Student: The target is a bacterial GIY-YIG domain-containing protein.

Its sequence is: MNNTMIEYNEGSHIYYVYIITNKYRSTYYIGITNNLSIRLQQHKENIEKGIKTFASKYNIEFLVYYEKFTWVQLAIAREKELKGWRREKKLDLIKSFNDNFEFLNNRFVKDNAIPPVSE

The starting minibinder is: EEDFDDGDPSEQAYNRKEYRVHLEIRKALGKPPVSKDEWVKERMKSYDELMKLKGRPVTDREYYEWLLEKTDNPKAKAAIRIMLQ

This is the structural model for those sequences.
Amino acid sequence: MNNTMIEYNEGSHIYYVYIITNKYRSTYYIGITNNLSIRLQQHKENIEKGIKTFASKYNIEFLVYYEKFTWVQLAIAREKELKGWRREKKLDLIKSFNDNFEFLNNRFVKDNAIPPVSE
Amino acid sequence: EEDFDDGDPSEQAYNRKEYRVHLEIRKALGKPPVSKDEWVKERMKSYDELMKLKGRPVTDREYYEWLLEKTDNPKAKAAIRIMLQ
Repeated sequence: MNNTMIEYNEGSHIYYVYIITNKYRSTYYIGITNNLSIRLQQHKENIEKGIKTFASKYNIEFLVYYEKFTWVQLAIAREKELKGWRREKKLDLIKSFNDNFEFLNNRFVKDNAIPPVSE
Repeated sequence: EEDFDDGDPSEQAYNRKEYRVHLEIRKALGKPPVSKDEWVKERMKSYDELMKLKGRPVTDREYYEWLLEKTDNPKAKAAIRIMLQ
């Protein structure tokens, strides 16, 4: 048995390609990350801090779609594919996964976040 | 007009088109141009207004159709129609 602690994270190279939107569902952002709970928290904090990024400028923080990958090259290729799509095609994809465009952040926030450590 | 490194190219191209149309509407109505930051805030308020009227989230097409109905100026209407194709 070679690496049992890493075996808890046998999918330790887990990548998400995800789509977030604002509360009115009027603008969309596609991202890639190896930790979606942390990334969603960063999106929220960037808005609060006024960081000059596309997602922050359009108040984009609410998760409506995600795909899980174990190979980074597949995740990168998928992200590039989705970013090339027209808006309507992205919306069709989201609807097939999440018919009501519900905000899915509670699947990844709070209980999966590591508390900050004063160091 | 500069793009953000993190933004999707198709979304950023669409947002540039939206902003340019917004500036044409203002020009047609005799109003001064607004910054992109001001436009973003105005756009969110307008979407929120329509969402409250409909009691549900709205599509981009519904938004621009609603703007078209609210606008009497012919040049402003022509600009809005660019978003509707």

Tutor: Every structure and binding outcome here is computed rather than measured.

Student: True or false: Glu11→Asp/Asp48→Ala in the binder weakens predicted binding.

Tutor: True, so the starting design remains our reference, the best so far. Its Glu11, in the first helix, lies against target Tyr28 and Phe54 and forms salt bridges with Arg87 and Lys90. Its Asp48, in the second helix, touches target Tyr24. The variant has no reliable pose, and this trial cannot separate the two mutations.

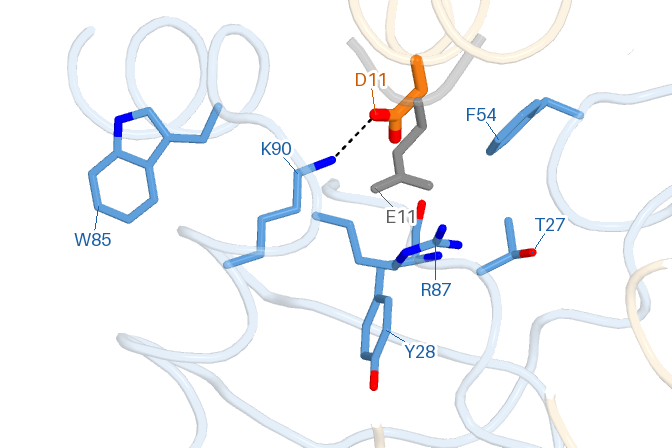
Glu11→Asp near target Tyr28, Phe54, Arg87 and Lys90, with the old side chain gray, the new one orange and target residues blue. The close-ups each come from a single predicted structure, whose polar contacts are dashed; a bond that most other predictions lack is treated as absent in the text.

Student: How does Glu11→Asp alone change predicted affinity?

Tutor: It lowers it, again leaving the pose uncertain. Aspartate keeps the charge but is one carbon shorter, which suggests that this position needs glutamate's reach to meet the target's basic residues.

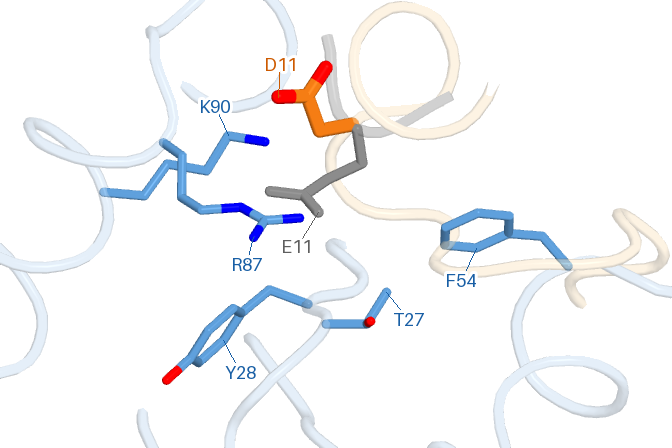
Glu11→Asp laid onto the earlier pose, near target Tyr28, Arg87 and Lys90.

Student: Does Glu11→Asp/Tyr14→Arg/Pro57→Val weaken or strengthen modelled binding?

Tutor: It weakens it. In the reference, Tyr14 rests against target Arg87 and the loop residue Pro57 against target Arg25. No dependable pose emerges, and since Asp11 is harmful by itself, we cannot judge the other two mutations.

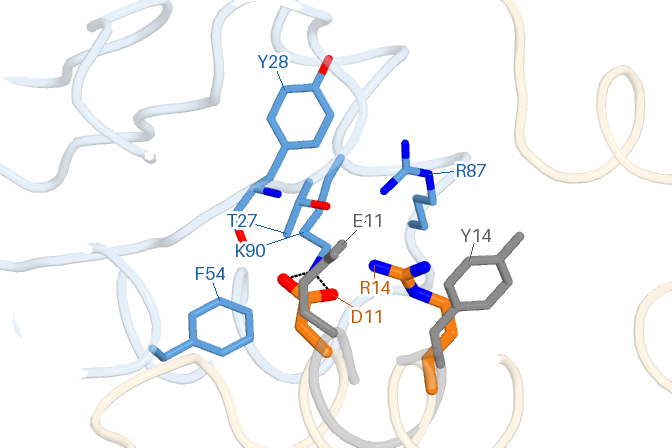
Glu11→Asp and Tyr14→Arg near target Phe54, Arg87 and Lys90.

Student: Does Phe4→Leu make the binder stickier in the predictions?

Tutor: No, less sticky. Phe4, in the binder's opening loop, lies across target Lys52, Thr53, Phe54 and Lys57. With leucine the placement becomes uncertain, perhaps because a branched side chain covers this patch less well than a flat ring.

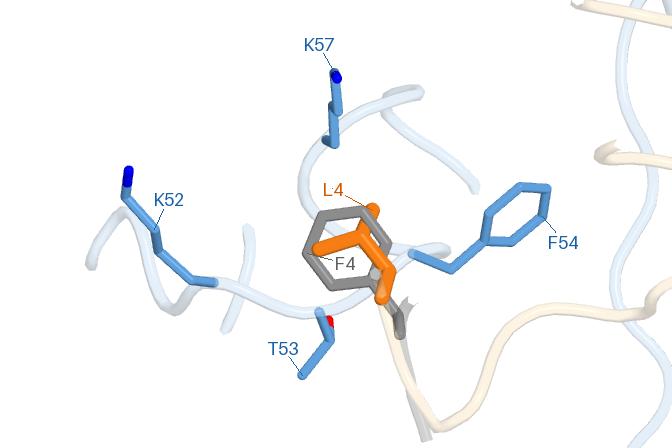
Phe4→Leu beside target Lys52, Thr53, Phe54 and Lys57.

Student: How would you characterise the impact of Phe4→Tyr on the modelled bound state?

Tutor: It is stabilised, and this becomes the reference. Tyrosine keeps the ring and the same partners. Binder Asp3 gains contact with target Phe54 and a hydrogen bond to Tyr58, while binder Asp6 lets go of target Tyr29 and Ala55. The benefit may come from the loop resettling, since the added hydroxyl shows no bond of its own.

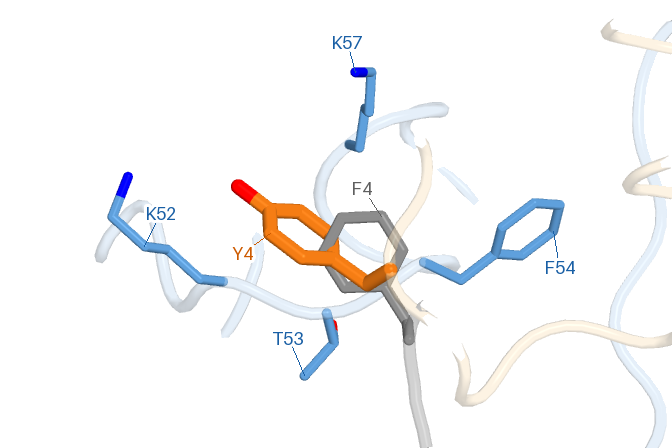
Phe4→Tyr beside target Lys52, Thr53, Phe54 and Lys57.

Student: How would predicted binding shift if the binder took on Tyr14→Asp?

Tutor: It would weaken sharply, with no trustworthy pose. An acid might seem a natural partner for target Arg87, but Tyr14 offers it a broad aromatic face, which a short carboxylate apparently cannot replace.

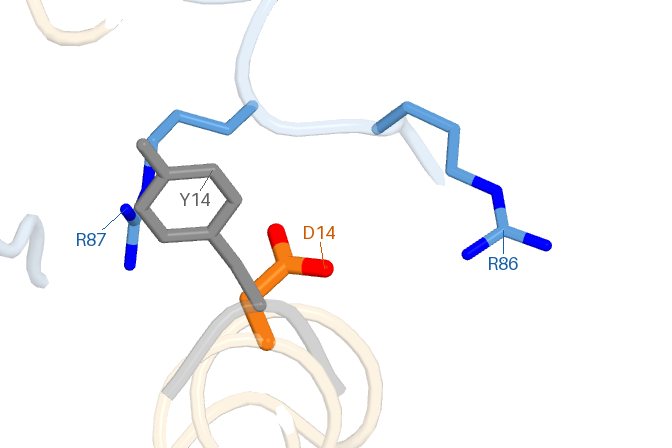
Tyr14→Asp near target Arg86 and Arg87.

Student: True or false: Asp60→Ser makes this a weaker binder in the predictions.

Tutor: False, it becomes stronger, and Ser60 joins the reference. This third-helix position trades a salt bridge with target Arg87 for a hydrogen bond. Binder Arg43 gains a hydrogen bond to target Ser26, while binder Met44 loses touch with target Asn59. The charge seems dispensable here, though the contacts do not clearly explain the gain.

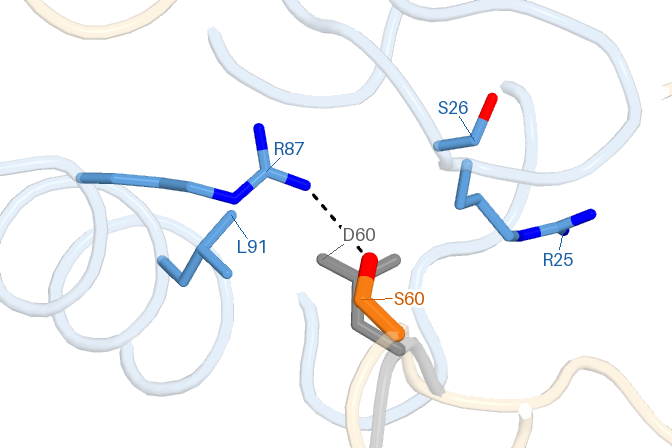
Asp60→Ser near target Arg25, Ser26, Arg87 and Leu91.

Student: How does Asn15→Gln change predicted affinity?

Tutor: It leaves it about the same, so Asn15 stays. The longer amide keeps the contact with target Tyr58, reaches Phe54 and hydrogen-bonds to Thr27. Extra contacts need not improve a design, possibly because immobilising a flexible polar side chain has its own cost.

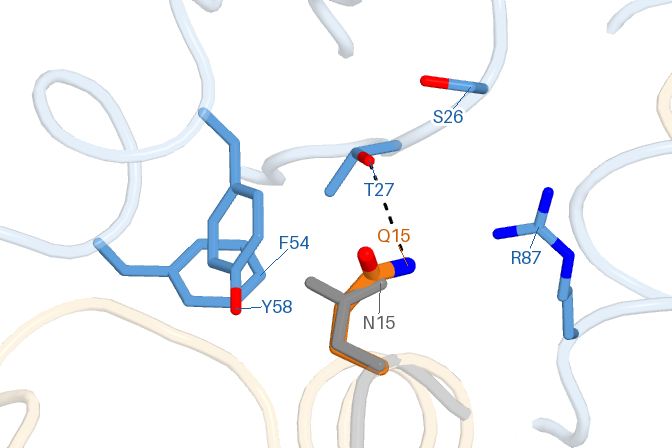
Asn15→Gln near target Thr27, Phe54 and Tyr58.

Student: Does Tyr47→Leu weaken or strengthen modelled binding?

Tutor: It weakens it greatly. From the second helix, Tyr47 spans target Tyr24 and Ser26, whereas leucine reaches only Tyr24. Binder Lys36 also stops packing against target Lys57, leaving two positive charges close together. Greasiness alone seems a poor substitute for the ring's reach.

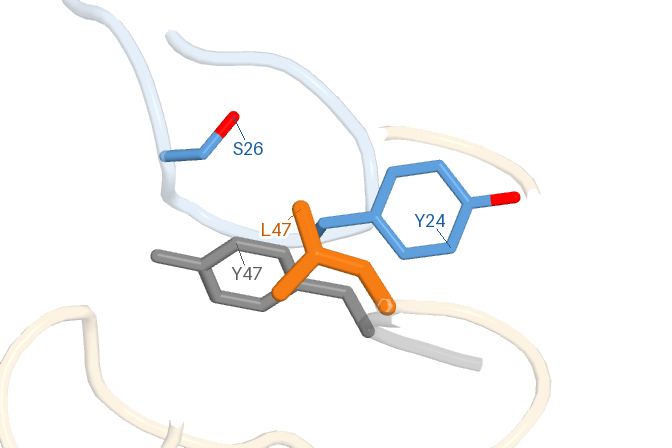
Tyr47→Leu beside target Tyr24 and Ser26.

Student: Does Met51→Asp make the binder stickier in the predictions?

Tutor: No, less sticky. Met51, further along that helix, leans on target Tyr24. Aspartate only grazes Tyr24 and Lys23, so it is probably too short to maintain the packing.

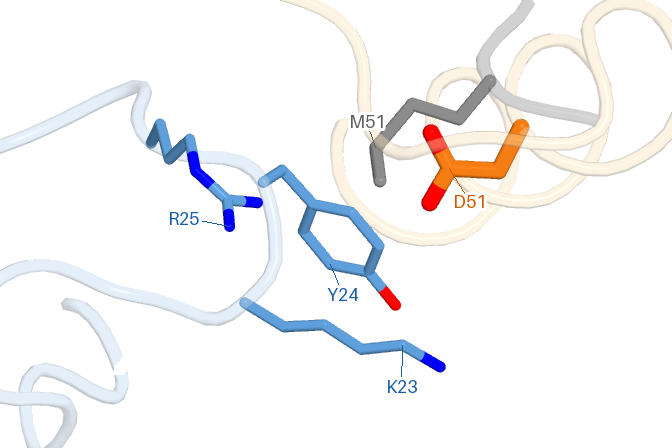
Met51→Asp near target Lys23, Tyr24 and Arg25.

Student: What is the impact of Gln12→Leu/Asn15→Ala/Met44→Asn on the modelled bound state?

Tutor: It is greatly stabilised, and all three enter the reference. Leu12 and Ala15 keep their predecessors' contacts with target Phe54 and Tyr58 respectively, now offering nonpolar surfaces to those rings. Asn44 still touches target Tyr24 and adds a hydrogen bond to Asn59. Each is chemically plausible, but none can be credited separately.

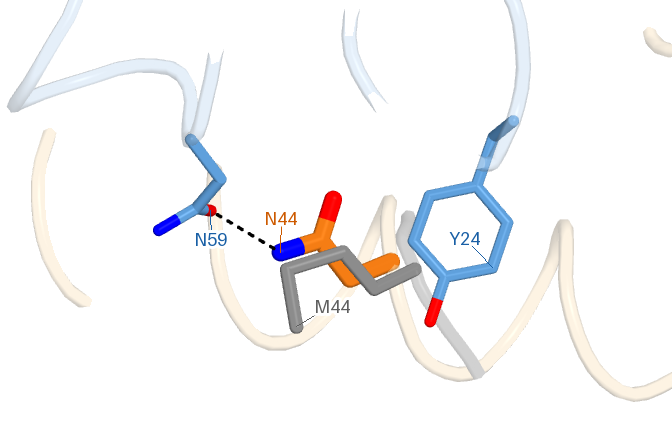
Met44→Asn beside target Tyr24 and Asn59.

Student: How would predicted binding shift with Val40→Glu?

Tutor: It would weaken considerably. Val40, in the second helix, sits against target Tyr58, while glutamate finds no lasting partner. Binder Trp39 also leaves Tyr58, Asp37 loses its salt bridge to target Lys57, and Arg43 loses its hydrogen bond to target Thr27. A charge at this nonpolar spot appears to unsettle the surrounding helix contacts.

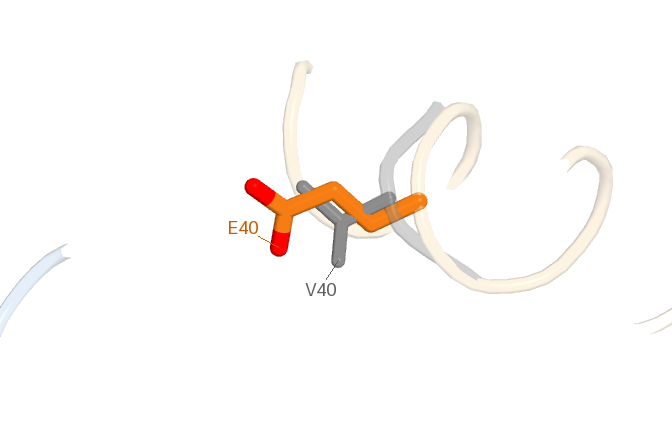
Val40→Glu, with the earlier binder laid onto the new pose.

Student: True or false: Gly7→Ala/Met51→Glu weakens predicted binding.

Tutor: False, it strengthens it, and both are carried forward. Ala7 rests on target Phe54, which glycine hardly reaches. Glu51 keeps the packing against target Tyr24, and binder Asp48 gains a hydrogen bond to that tyrosine, though the opening loop gives up some contacts. Either mutation could be responsible. Still, the contrast with Asp51 suggests that length matters more than charge at that position.

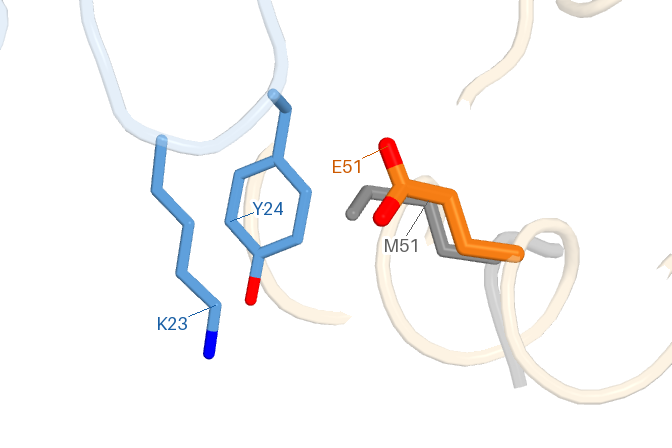
Met51→Glu beside target Lys23 and Tyr24.

Student: How does Tyr47→Lys change predicted affinity?

Tutor: It lowers it substantially. Like leucine, lysine keeps target Tyr24 but loses Ser26, and binder Arg43 now loses its hydrogen bonds to target Ser26 and Thr27. New salt bridges elsewhere do not compensate. The tyrosine ring may help hold this whole patch together.

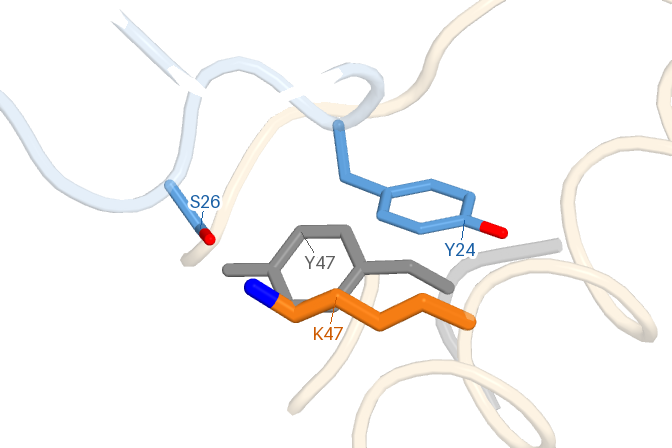
Tyr47→Lys beside target Tyr24 and Ser26.

Student: Does Lys36→Ile/Val40→Glu/Arg43→Trp weaken or strengthen modelled binding?

Tutor: It weakens it greatly. Ile36 makes fuller contact with target Tyr58 than lysine does, but Glu40 only brushes that ring. Trp43 lies against target Tyr24, giving up arginine's hydrogen bonds to Ser26 and Thr27. Glu40 alone is very damaging, so the other mutations' effects remain unresolved.

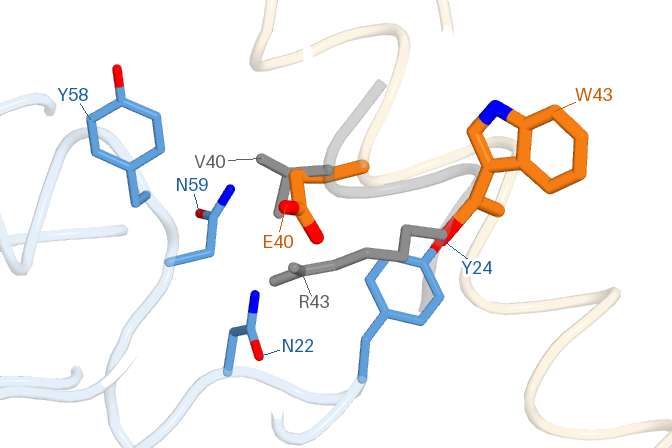
Arg43→Trp and Val40→Glu near target Tyr24, Tyr58 and Asn59, with the earlier binder laid onto the new pose.

Student: Does Asp6→Phe make the binder stickier in the predictions?

Tutor: No, less sticky. Asp6 sits against target Tyr29, but phenylalanine loses that contact and merely skims Lys83. Binder Tyr4 also comes away from target Phe54 and Lys57, suggesting that the bulky ring disturbs the opening loop.

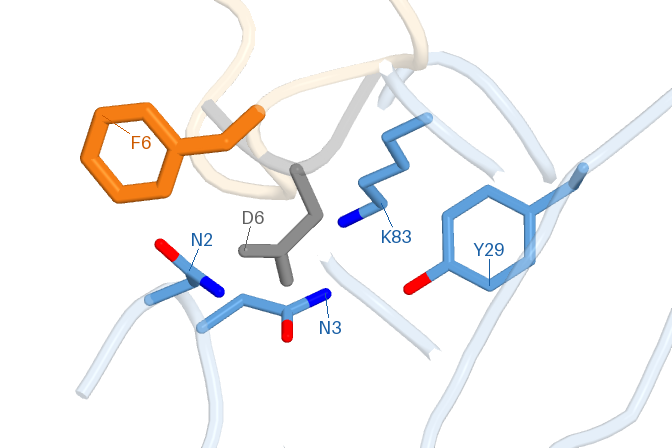
Asp6→Phe near target Tyr29 and Lys83.

Student: How would you describe the impact of Ala7→Phe on the modelled bound state?

Tutor: It is destabilised. Both side chains touch target Phe54, but the larger one adds no new partner, and binder Tyr4 loses target Lys57. There may be little room for bulk here without shifting the loop.

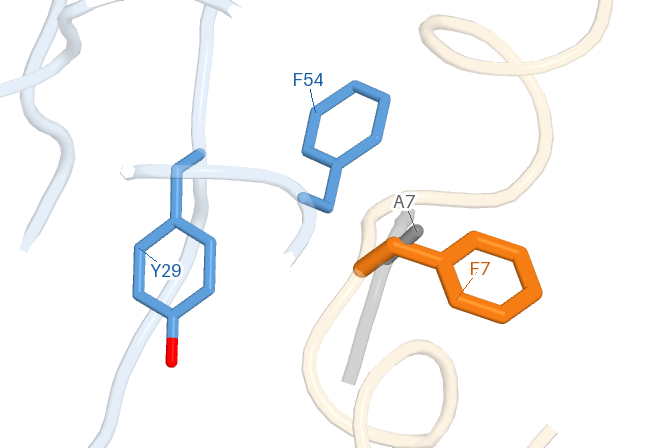
Ala7→Phe near target Tyr29 and Phe54.

Student: How would predicted binding shift if the binder took on Glu11→Gln?

Tutor: It would weaken sharply. Glutamine preserves the packing on target Tyr28 and Phe54 and the hydrogen bond to Tyr28's backbone, but the salt bridge with Arg87 becomes a hydrogen bond. Binder Tyr4 also loses target Thr53, Phe54 and Lys57. Taken with Asp11, this suggests that the position needs both length and charge.

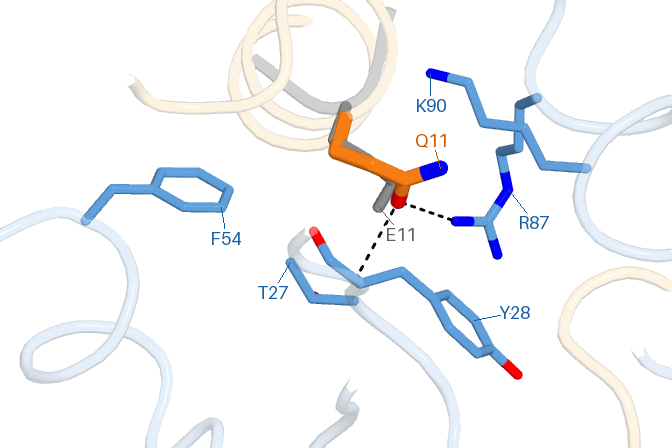
Glu11→Gln near target Tyr28, Phe54 and Arg87.

Student: Which design comes out best overall?

Tutor: The one carrying Phe4→Tyr/Gly7→Ala/Gln12→Leu/Asn15→Ala/Met44→Asn/Met51→Glu/Asp60→Ser. It is predicted to bind far better than the start, with a confidently modelled interface.

Its sequence is: EEDYDDADPSELAYARKEYRVHLEIRKALGKPPVSKDEWVKERNKSYDELEKLKGRPVTSREYYEWLLEKTDNPKAKAAIRIMLQ

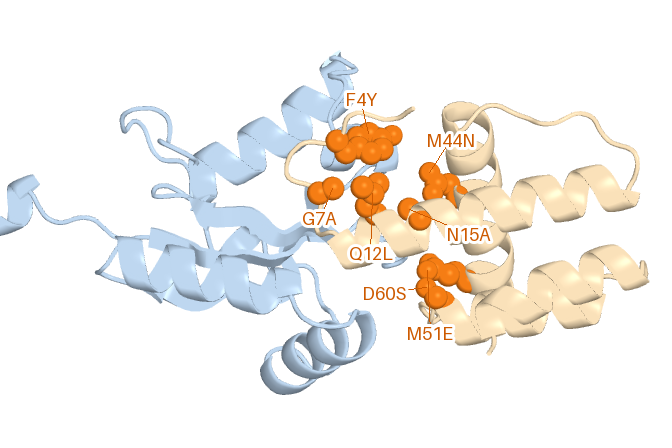
The whole final complex, with the target pale blue, the binder pale orange and side chains that differ from the start as orange spheres.

Student: What does this target want from a binder?

Tutor: Around target Arg87, the predictions favor a long acid at binder position 11 and an aromatic ring at 14, with Asp8 and Ser10 engaging target Lys90 nearby. Around target Phe54 and Tyr58, they favor tyrosine at binder position 4 and a compact nonpolar residue at 40. Ala7, Leu12 and Ala15 fit there too, although their gains come only in combinations.

Along target Tyr24, Ser26 and Thr27, they favor binder Tyr47 and a side chain at 51 long enough to pack, with Arg43 supplying hydrogen bonds and Asn44 bonding to target Asn59. Serine is preferred to aspartate at binder position 60, though it has no steady target contact in the final model.

The predictions argue against shortening or neutralising binder Glu11, giving up the rings at 4, 14 or 47, placing an acid at 40, or crowding the opening loop with phenylalanine at 6 or 7.